Side-chain replacements in a minibinder against SsgA

The starting design was a 76-residue minibinder that set a loop and its second helix against the sporulation and cell division protein SsgA from Frankiaceae.

Target sequence: MTRAEAIISVSFDARLLDEGGKFPAELSYRSTDPFAVVIRFDVGNGAWVEWVFARELLEDGLRRPAGIADVRVAPITHAGETVVELSLSSPGGHARIGLPRWAVRTFLRRAAAAVPSGGESRHIDWDLELAPLTEGGPLTGDGPSIAG

Starting design: PSLLSVAQEVGREFEPLEGADVRFSDAPGRVEGVLTRPDDRVELVLEFADLEGATDEEALKREVRDNIRYQVDQAR

A model of the two together, with the target as the first chain:
Amino acid sequence: MTRAEAIISVSFDARLLDEGGKFPAELSYRSTDPFAVVIRFDVGNGAWVEWVFARELLEDGLRRPAGIADVRVAPITHAGETVVELSLSSPGGHARIGLPRWAVRTFLRRAAAAVPSGGESRHIDWDLELAPLTEGGPLTGDGPSIAG
Amino acid sequence: PSLLSVAQEVGREFEPLEGADVRFSDAPGRVEGVLTRPDDRVELVLEFADLEGATDEEALKREVRDNIRYQVDQAR
Repeated sequence: MTRAEAIISVSFDARLLDEGGKFPAELSYRSTDPFAVVIRFDVGNGAWVEWVFARELLEDGLRRPAGIADVRVAPITHAGETVVELSLSSPGGHARIGLPRWAVRTFLRRAAAAVPSGGESRHIDWDLELAPLTEGGPLTGDGPSIAG
Repeated sequence: PSLLSVAQEVGREFEPLEGADVRFSDAPGRVEGVLTRPDDRVELVLEFADLEGATDEEALKREVRDNIRYQVDQAR
């Protein structure tokens, strides 16, 4: 029996809450990195920007404001729609991004079906995960720093 | 407007785009549907909890449309 990696992705239009633009985005989750979620934003010209943060932050932020440093998540209403606000902060600036509630809920429901809450360690590929743990640990949130 | 009535209205938009017949019905906690093309069918689900909080009909239609599009694309 092959223990294949589960990969969950949900694509949607995100919104710049302060500027009013819409742009393609994608939430993704890999069962072999079960504590983390990735969001990608299409910034034009074939370029994407990625942010990685805790799955628990997204789960908590769906219900109430969560996060503290450079990544915060909260439920809000914007232009008559229920959205999940993703606030990203860096020395270079701030962005407030609206994610459709249905997309976030669909994503988390599919992620939980693949790796139930409380079962994340059973899906870790320990050979791949141990190297990063010797450097920073799971509490490190390197939000806006994008390795070029 | 009810989620069922919005789903039915939005479903009619998809029929010519997909070459399909689209039907919805109420179920506990959700609206269930099927998009039927000549060669296949796509089961659709709209969860009330995913869409609650929309404050007007046009906002709900936009959310439902995007949600159905996602599900149709996922089935390919």

In the binder's loop, D50 lay against target W102 and R105 and formed salt bridges with R105 and R109, while binder E52 paired with target R101. Backbone hydrogen bonds tied this loop to target G80, T82, R101 and W102. On helix 2, binder R62 and E63 faced target E81, binder D66 and N67 leaned on target W102, and binder Y70 rested among target V10, W102 and T106. All structures and changes in binding described here were predicted by computation, and none was measured. Each candidate was made from the working design, the best at that point, and compared with it.

Candidate 1. Y70E gave a far poorer predicted binder. The tyrosine on helix 2 had covered target V10, W102 and T106 and hydrogen-bonded to R110, whereas the glutamate variant could not be placed on the target with confidence. A carboxylate could in principle pair with that arginine, but it probably could not stand in for a broad ring on a largely nonpolar patch.

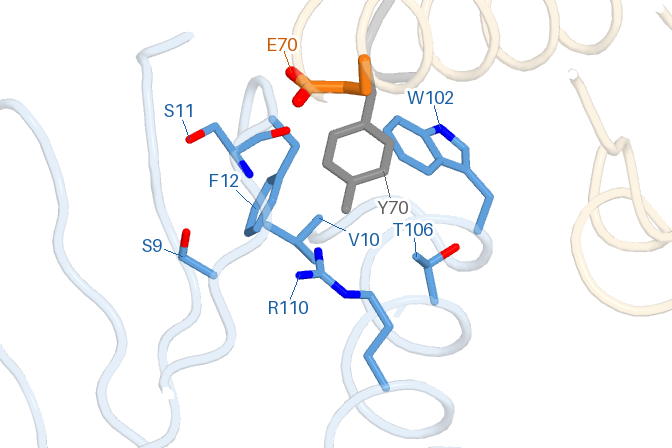
Y70E laid onto the earlier design's pose, with the old side chain gray, the new one orange and target residues including V10, W102, T106 and R110 blue. Only one of the repeated predictions is pictured each time, with dashes for its possible hydrogen bonds; the text counts only contacts that most of the models share.

Candidate 2. With E47L+L51A+Q74F, the design became a much poorer predicted binder and had no reliable pose. Binder E47 on strand 3 had only grazed target R109, and binder Q74 on helix 2 had just reached target S9 and R110. Loop residue L51 had rested against target W102. Shortening it may have removed useful packing, but its effect could not be separated from those of the two new hydrophobic side chains.

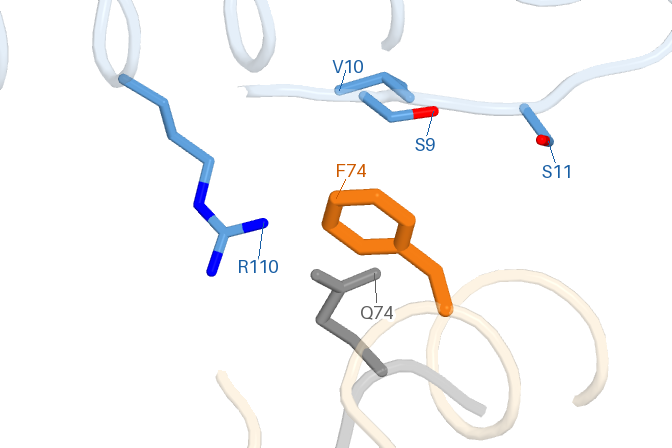
Q74F beside target S9, V10, S11 and R110.

Candidate 3. T55G made a far poorer predicted binder. This loop threonine had lain against target G80 and hydrogen-bonded to its backbone through both main chain and side chain. No dependable complex emerged with glycine, which lacks the hydroxyl and may also have left the loop too flexible.

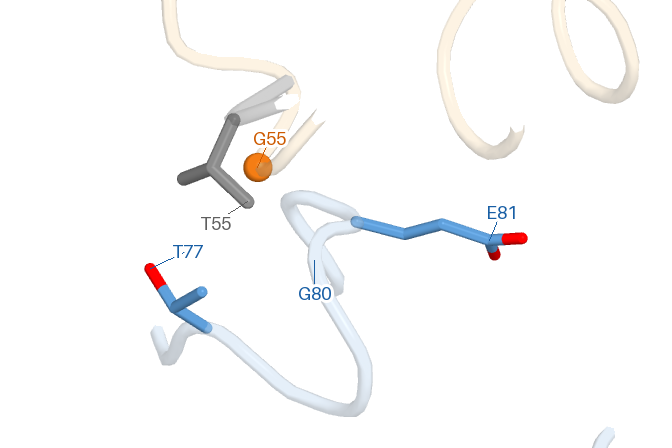
T55G superposed on the earlier design's pose, near target T77, G80 and E81.

Candidate 4. The G53L variant was a much poorer predicted binder. The backbone of this loop glycine had hydrogen-bonded to target T82, and with leucine the binder's placement became uncertain. Glycine fits tight spaces and allows backbone angles that other residues resist, and either property might have been needed here.

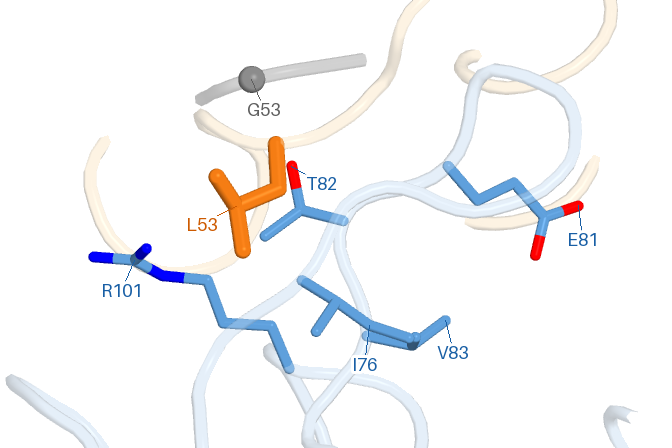
G53L laid onto the earlier design's pose, among target I76, E81, T82, V83 and R101.

Candidate 5. A49E+D56N+N67D produced a far poorer predicted binder, for which no trustworthy pose was found. In the binder's loop, A49 had made a backbone hydrogen bond to target R101 and D56 had skimmed target G80. On helix 2, N67 had leaned on target W102. Placing a charge against that indole ring was one plausible cost, though the three replacements were not tried separately.

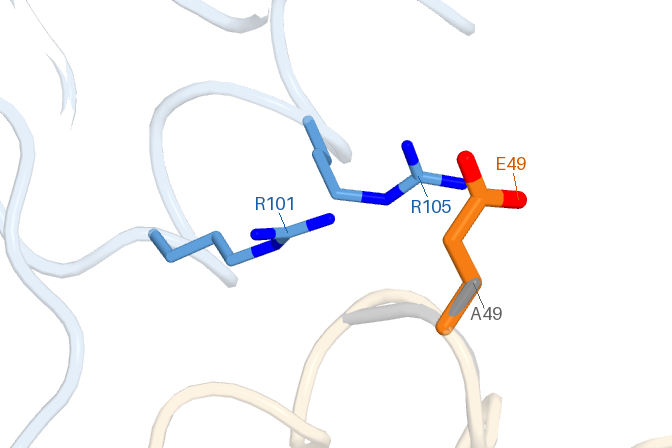
A49E overlaid on the earlier design's pose, next to target R101 and R105.

Candidate 6. E52K left the design a far poorer predicted binder. The loop glutamate had formed a salt bridge with target R101 and a backbone hydrogen bond to target T82. The lysine variant had no convincing placement, consistent with an attraction to the arginine having turned into repulsion.

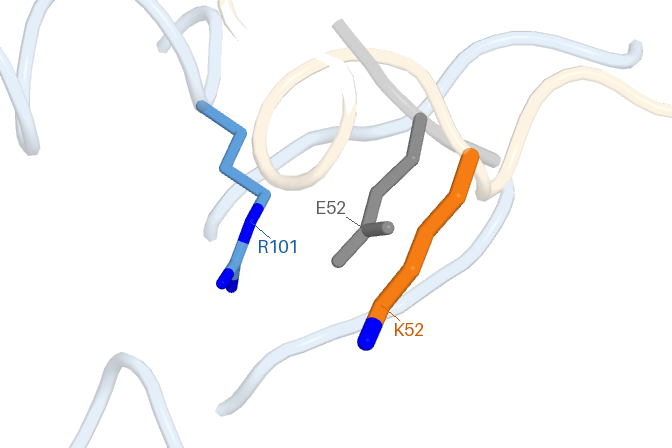
E52K shown with target R101.

Candidate 7. E52I also yielded a much poorer predicted binder, again without a reliable pose. Isoleucine removed the charge that had paired with target R101 but added no positive one. Repulsion alone therefore could not explain both results at this position, suggesting that the glutamate itself was helping.

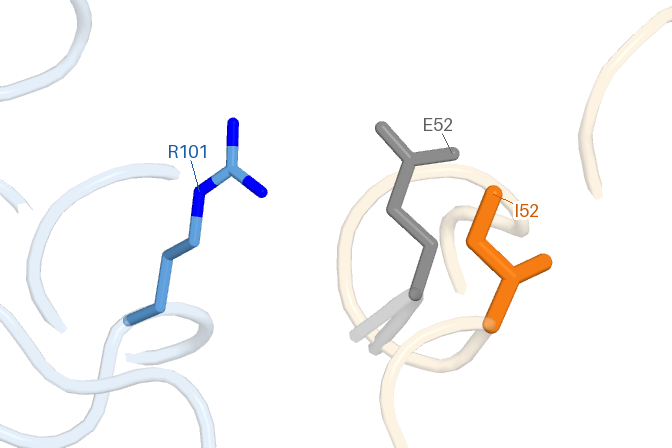
E52I shown with target R101.

Candidate 8. E63N gave a far better predicted binder and became the working design. The glutamate on helix 2 had pressed against target E81, bringing two negative charges together. Asparagine instead hydrogen-bonded to target E81 and W102 and lay against the tryptophan. Binder D56 also gained a main-chain hydrogen bond with target G80, and binder A59 shifted its packing from target G80 to E81. The neutral amide probably helped by relieving the repulsion while offering a hydrogen-bond donor to the same carboxylate.

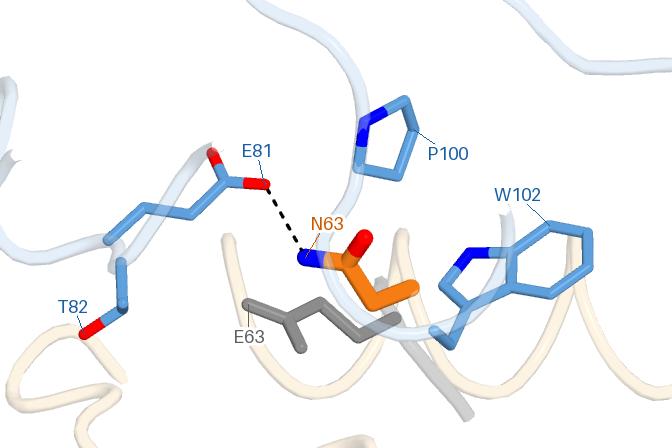
E63N with target E81, T82, P100 and W102.

Candidate 9. A49E+L51Y+R62Y was a better predicted binder, and all three replacements were carried forward. In the loop, E49 kept the backbone bond to target R101 and added salt bridges with R101 and R105, while binder Y51 rested on target W102 as leucine had. On helix 2, R62 had paired with target E81 but sat near the positive target R15. Tyrosine there hydrogen-bonded to target D13 and lay against D13 and K22. Binder D66 gained contacts with target F12 and D13, while binder D50 lost its main-chain bond with target W102 and its salt bridge with R109. Better charge matching and wider packing could both have contributed, and no single replacement could be credited.

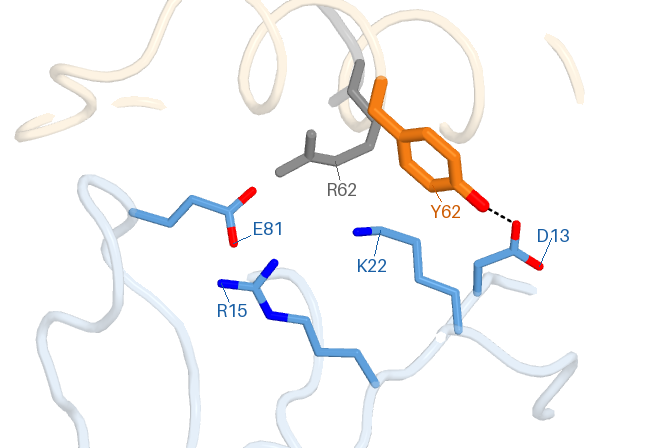
R62Y among target D13, R15, K22 and E81.

Candidate 10. Y70I resulted in a far poorer predicted binder. Isoleucine still touched target W102 but lost the tyrosine's packing against target V10 and T106 and its hydrogen bond to R110. Binder D66 also let go of target F12 and the D13 backbone, and new polar contacts in the binder's loop did not compensate. Hydrophobicity alone seemed insufficient without the tyrosine's reach and hydroxyl.

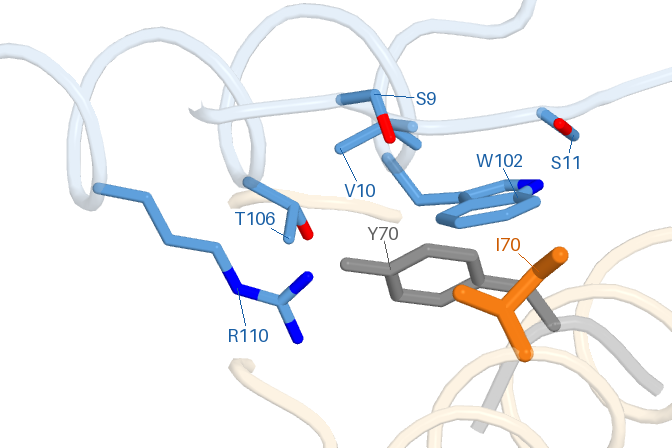
Y70I facing target V10, W102, T106 and R110.

Candidate 11. Combining D50P+A54T+Y62G made a much poorer predicted binder that could not be positioned reliably. In the loop, proline removed the carboxylate that had paired with target R105 and would have constrained the backbone. On helix 2, glycine removed the ring that had met target D13 and K22 and may have weakened the helix. Binder A54 had only brushed target G80, so the other two replacements seemed likelier causes, though neither was isolated.

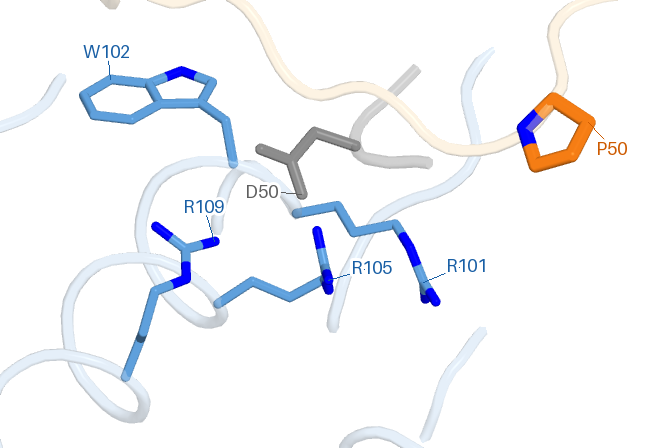
D50P laid onto the earlier design's pose, near target R101, W102, R105 and R109.

Candidate 12. D50I+T55H+A59K was a far poorer predicted binder, with no credible complex. Binder D50 had engaged target W102 and R105, binder T55 had shared a main-chain bond with target G80, and A59 on helix 2 had sat against target E81. Losing the acid could have been responsible, as could crowding the target's G80 and E81 with two larger side chains.

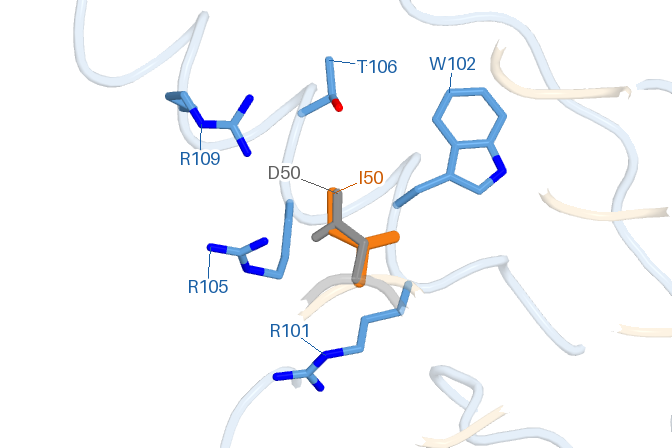
D50I superposed on the earlier design's pose, with target R101, W102, R105, T106 and R109.

Candidate 13. A54I made the design a better predicted binder and was kept in the working design. The loop alanine had scarcely reached target G80, whereas isoleucine packed against target E81. Binder D50 regained its main-chain bond with target W102 and its salt bridge with R109. Binder E52 paired again with target R101, although it lost its backbone bond to target T82. The larger, branched side chain may have filled a gap and helped seat the whole loop.

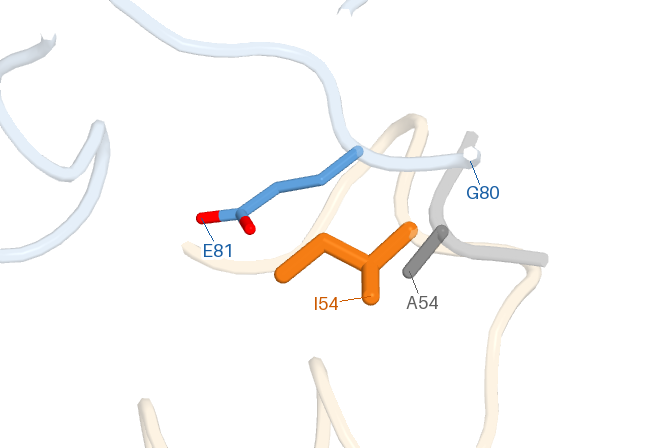
A54I beside target G80 and E81.

Candidate 14. I54T gave a comparable predicted binder, so isoleucine stayed. Threonine kept the packing against target E81 and added hydrogen bonds to target T82, but binder G53 lost its main-chain bond with that residue and binder T55 lost a bond to the target G80 backbone. These changes may have cancelled out, with either beta-branched side chain supplying the packing. The result also argued against threonine at this position as the cause of the decline in candidate 11.

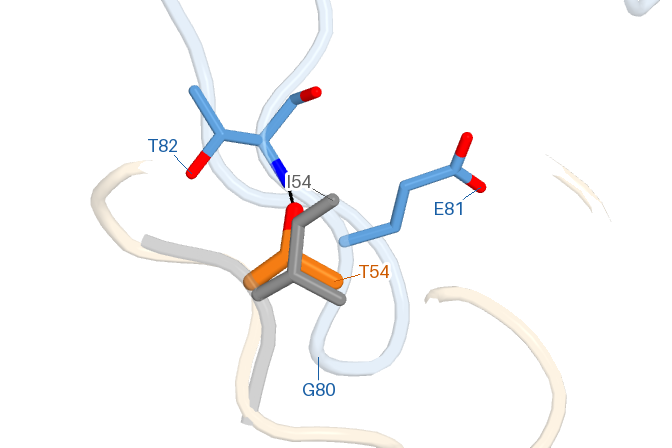
I54T beside target G80, E81 and T82.

Candidate 15. With Y70R, the design was a far poorer predicted binder. Arginine still lay along target V10 and W102, but it lost contact with T106 and put a positive charge near target R110, to which tyrosine had hydrogen-bonded. A new bond from binder Q74 to the target S9 backbone did not offset this. Repulsion may have added to the cost, but the feature shared with the glutamate and isoleucine variants was loss of the phenolic ring.

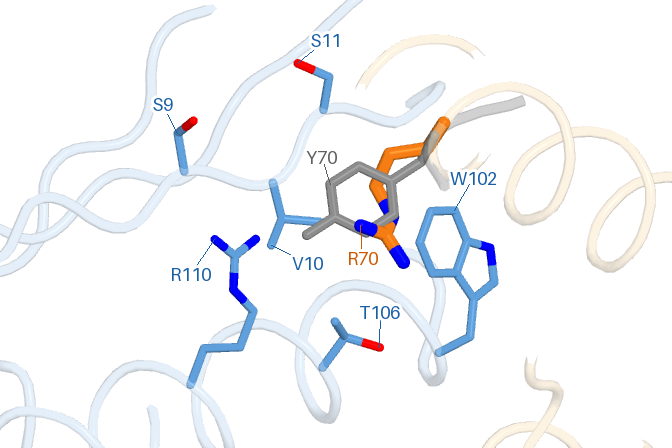
Y70R facing target S9, V10, W102, T106 and R110.

Candidate 16. D50E gave a poorer predicted binder and was not kept. Glutamate preserved the packing against target W102 and R105 and the salt bridge with R109, but lost the bridge with R105 and the main-chain bond with W102. Along the binder's loop, Y51 left target W102, E52 traded its pairing with target R101 for a backbone bond to target T82, and G53 lost its main-chain bond with that threonine. Since the charge was unchanged, the extra methylene probably displaced a closely fitted loop.

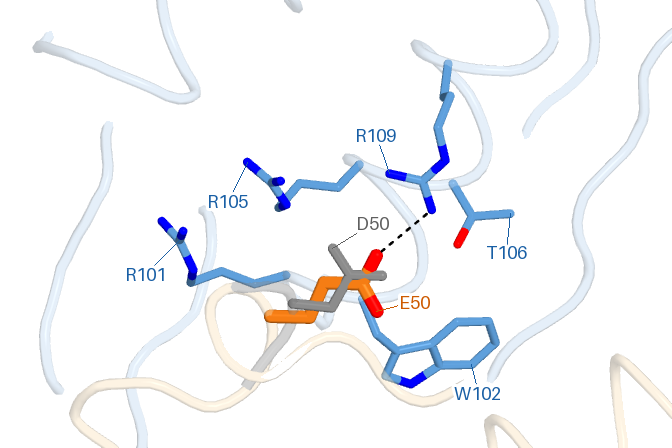
D50E among target R101, W102, R105, T106 and R109.

The best design overall was candidate 13, which carried A49E+L51Y+A54I+R62Y+E63N and was a far better predicted binder than the start, with a confidently modelled interface.

Final design: PSLLSVAQEVGREFEPLEGADVRFSDAPGRVEGVLTRPDDRVELVLEFEDYEGITDEEALKYNVRDNIRYQVDQAR

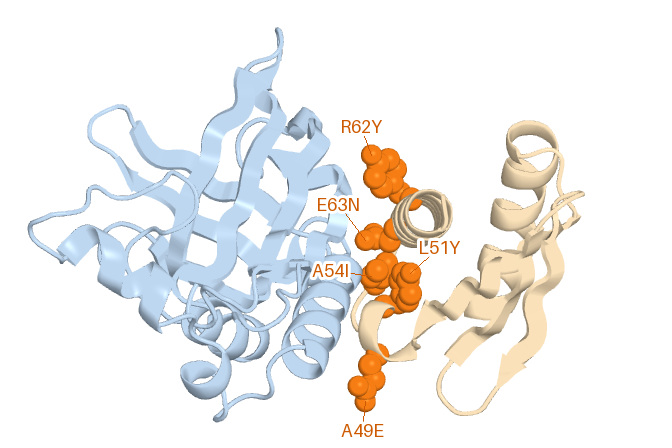
The whole final complex, with the target pale blue, the binder pale orange and the side chains that differ from the start as orange spheres.

The predictions favored a binder that surrounded target W102 and met the neighboring arginines with acids. In the binder's loop, that meant aspartate rather than glutamate at 50, glutamate at 52, glycine at 53, a branched isoleucine or threonine at 54, and threonine at 55, with the backbone bonded to target G80 and T82. On helix 2, they favored a neutral asparagine at 63 between target E81 and W102, and tyrosine at 70 spanning target V10, W102, T106 and R110. Binder E49, Y51 and Y62 were supported only as a group. The predictions argued against like charges facing target E81, R101 or R110, against giving up the ring at binder position 70, and against adding bulk at 53 or removing the side chain at 55.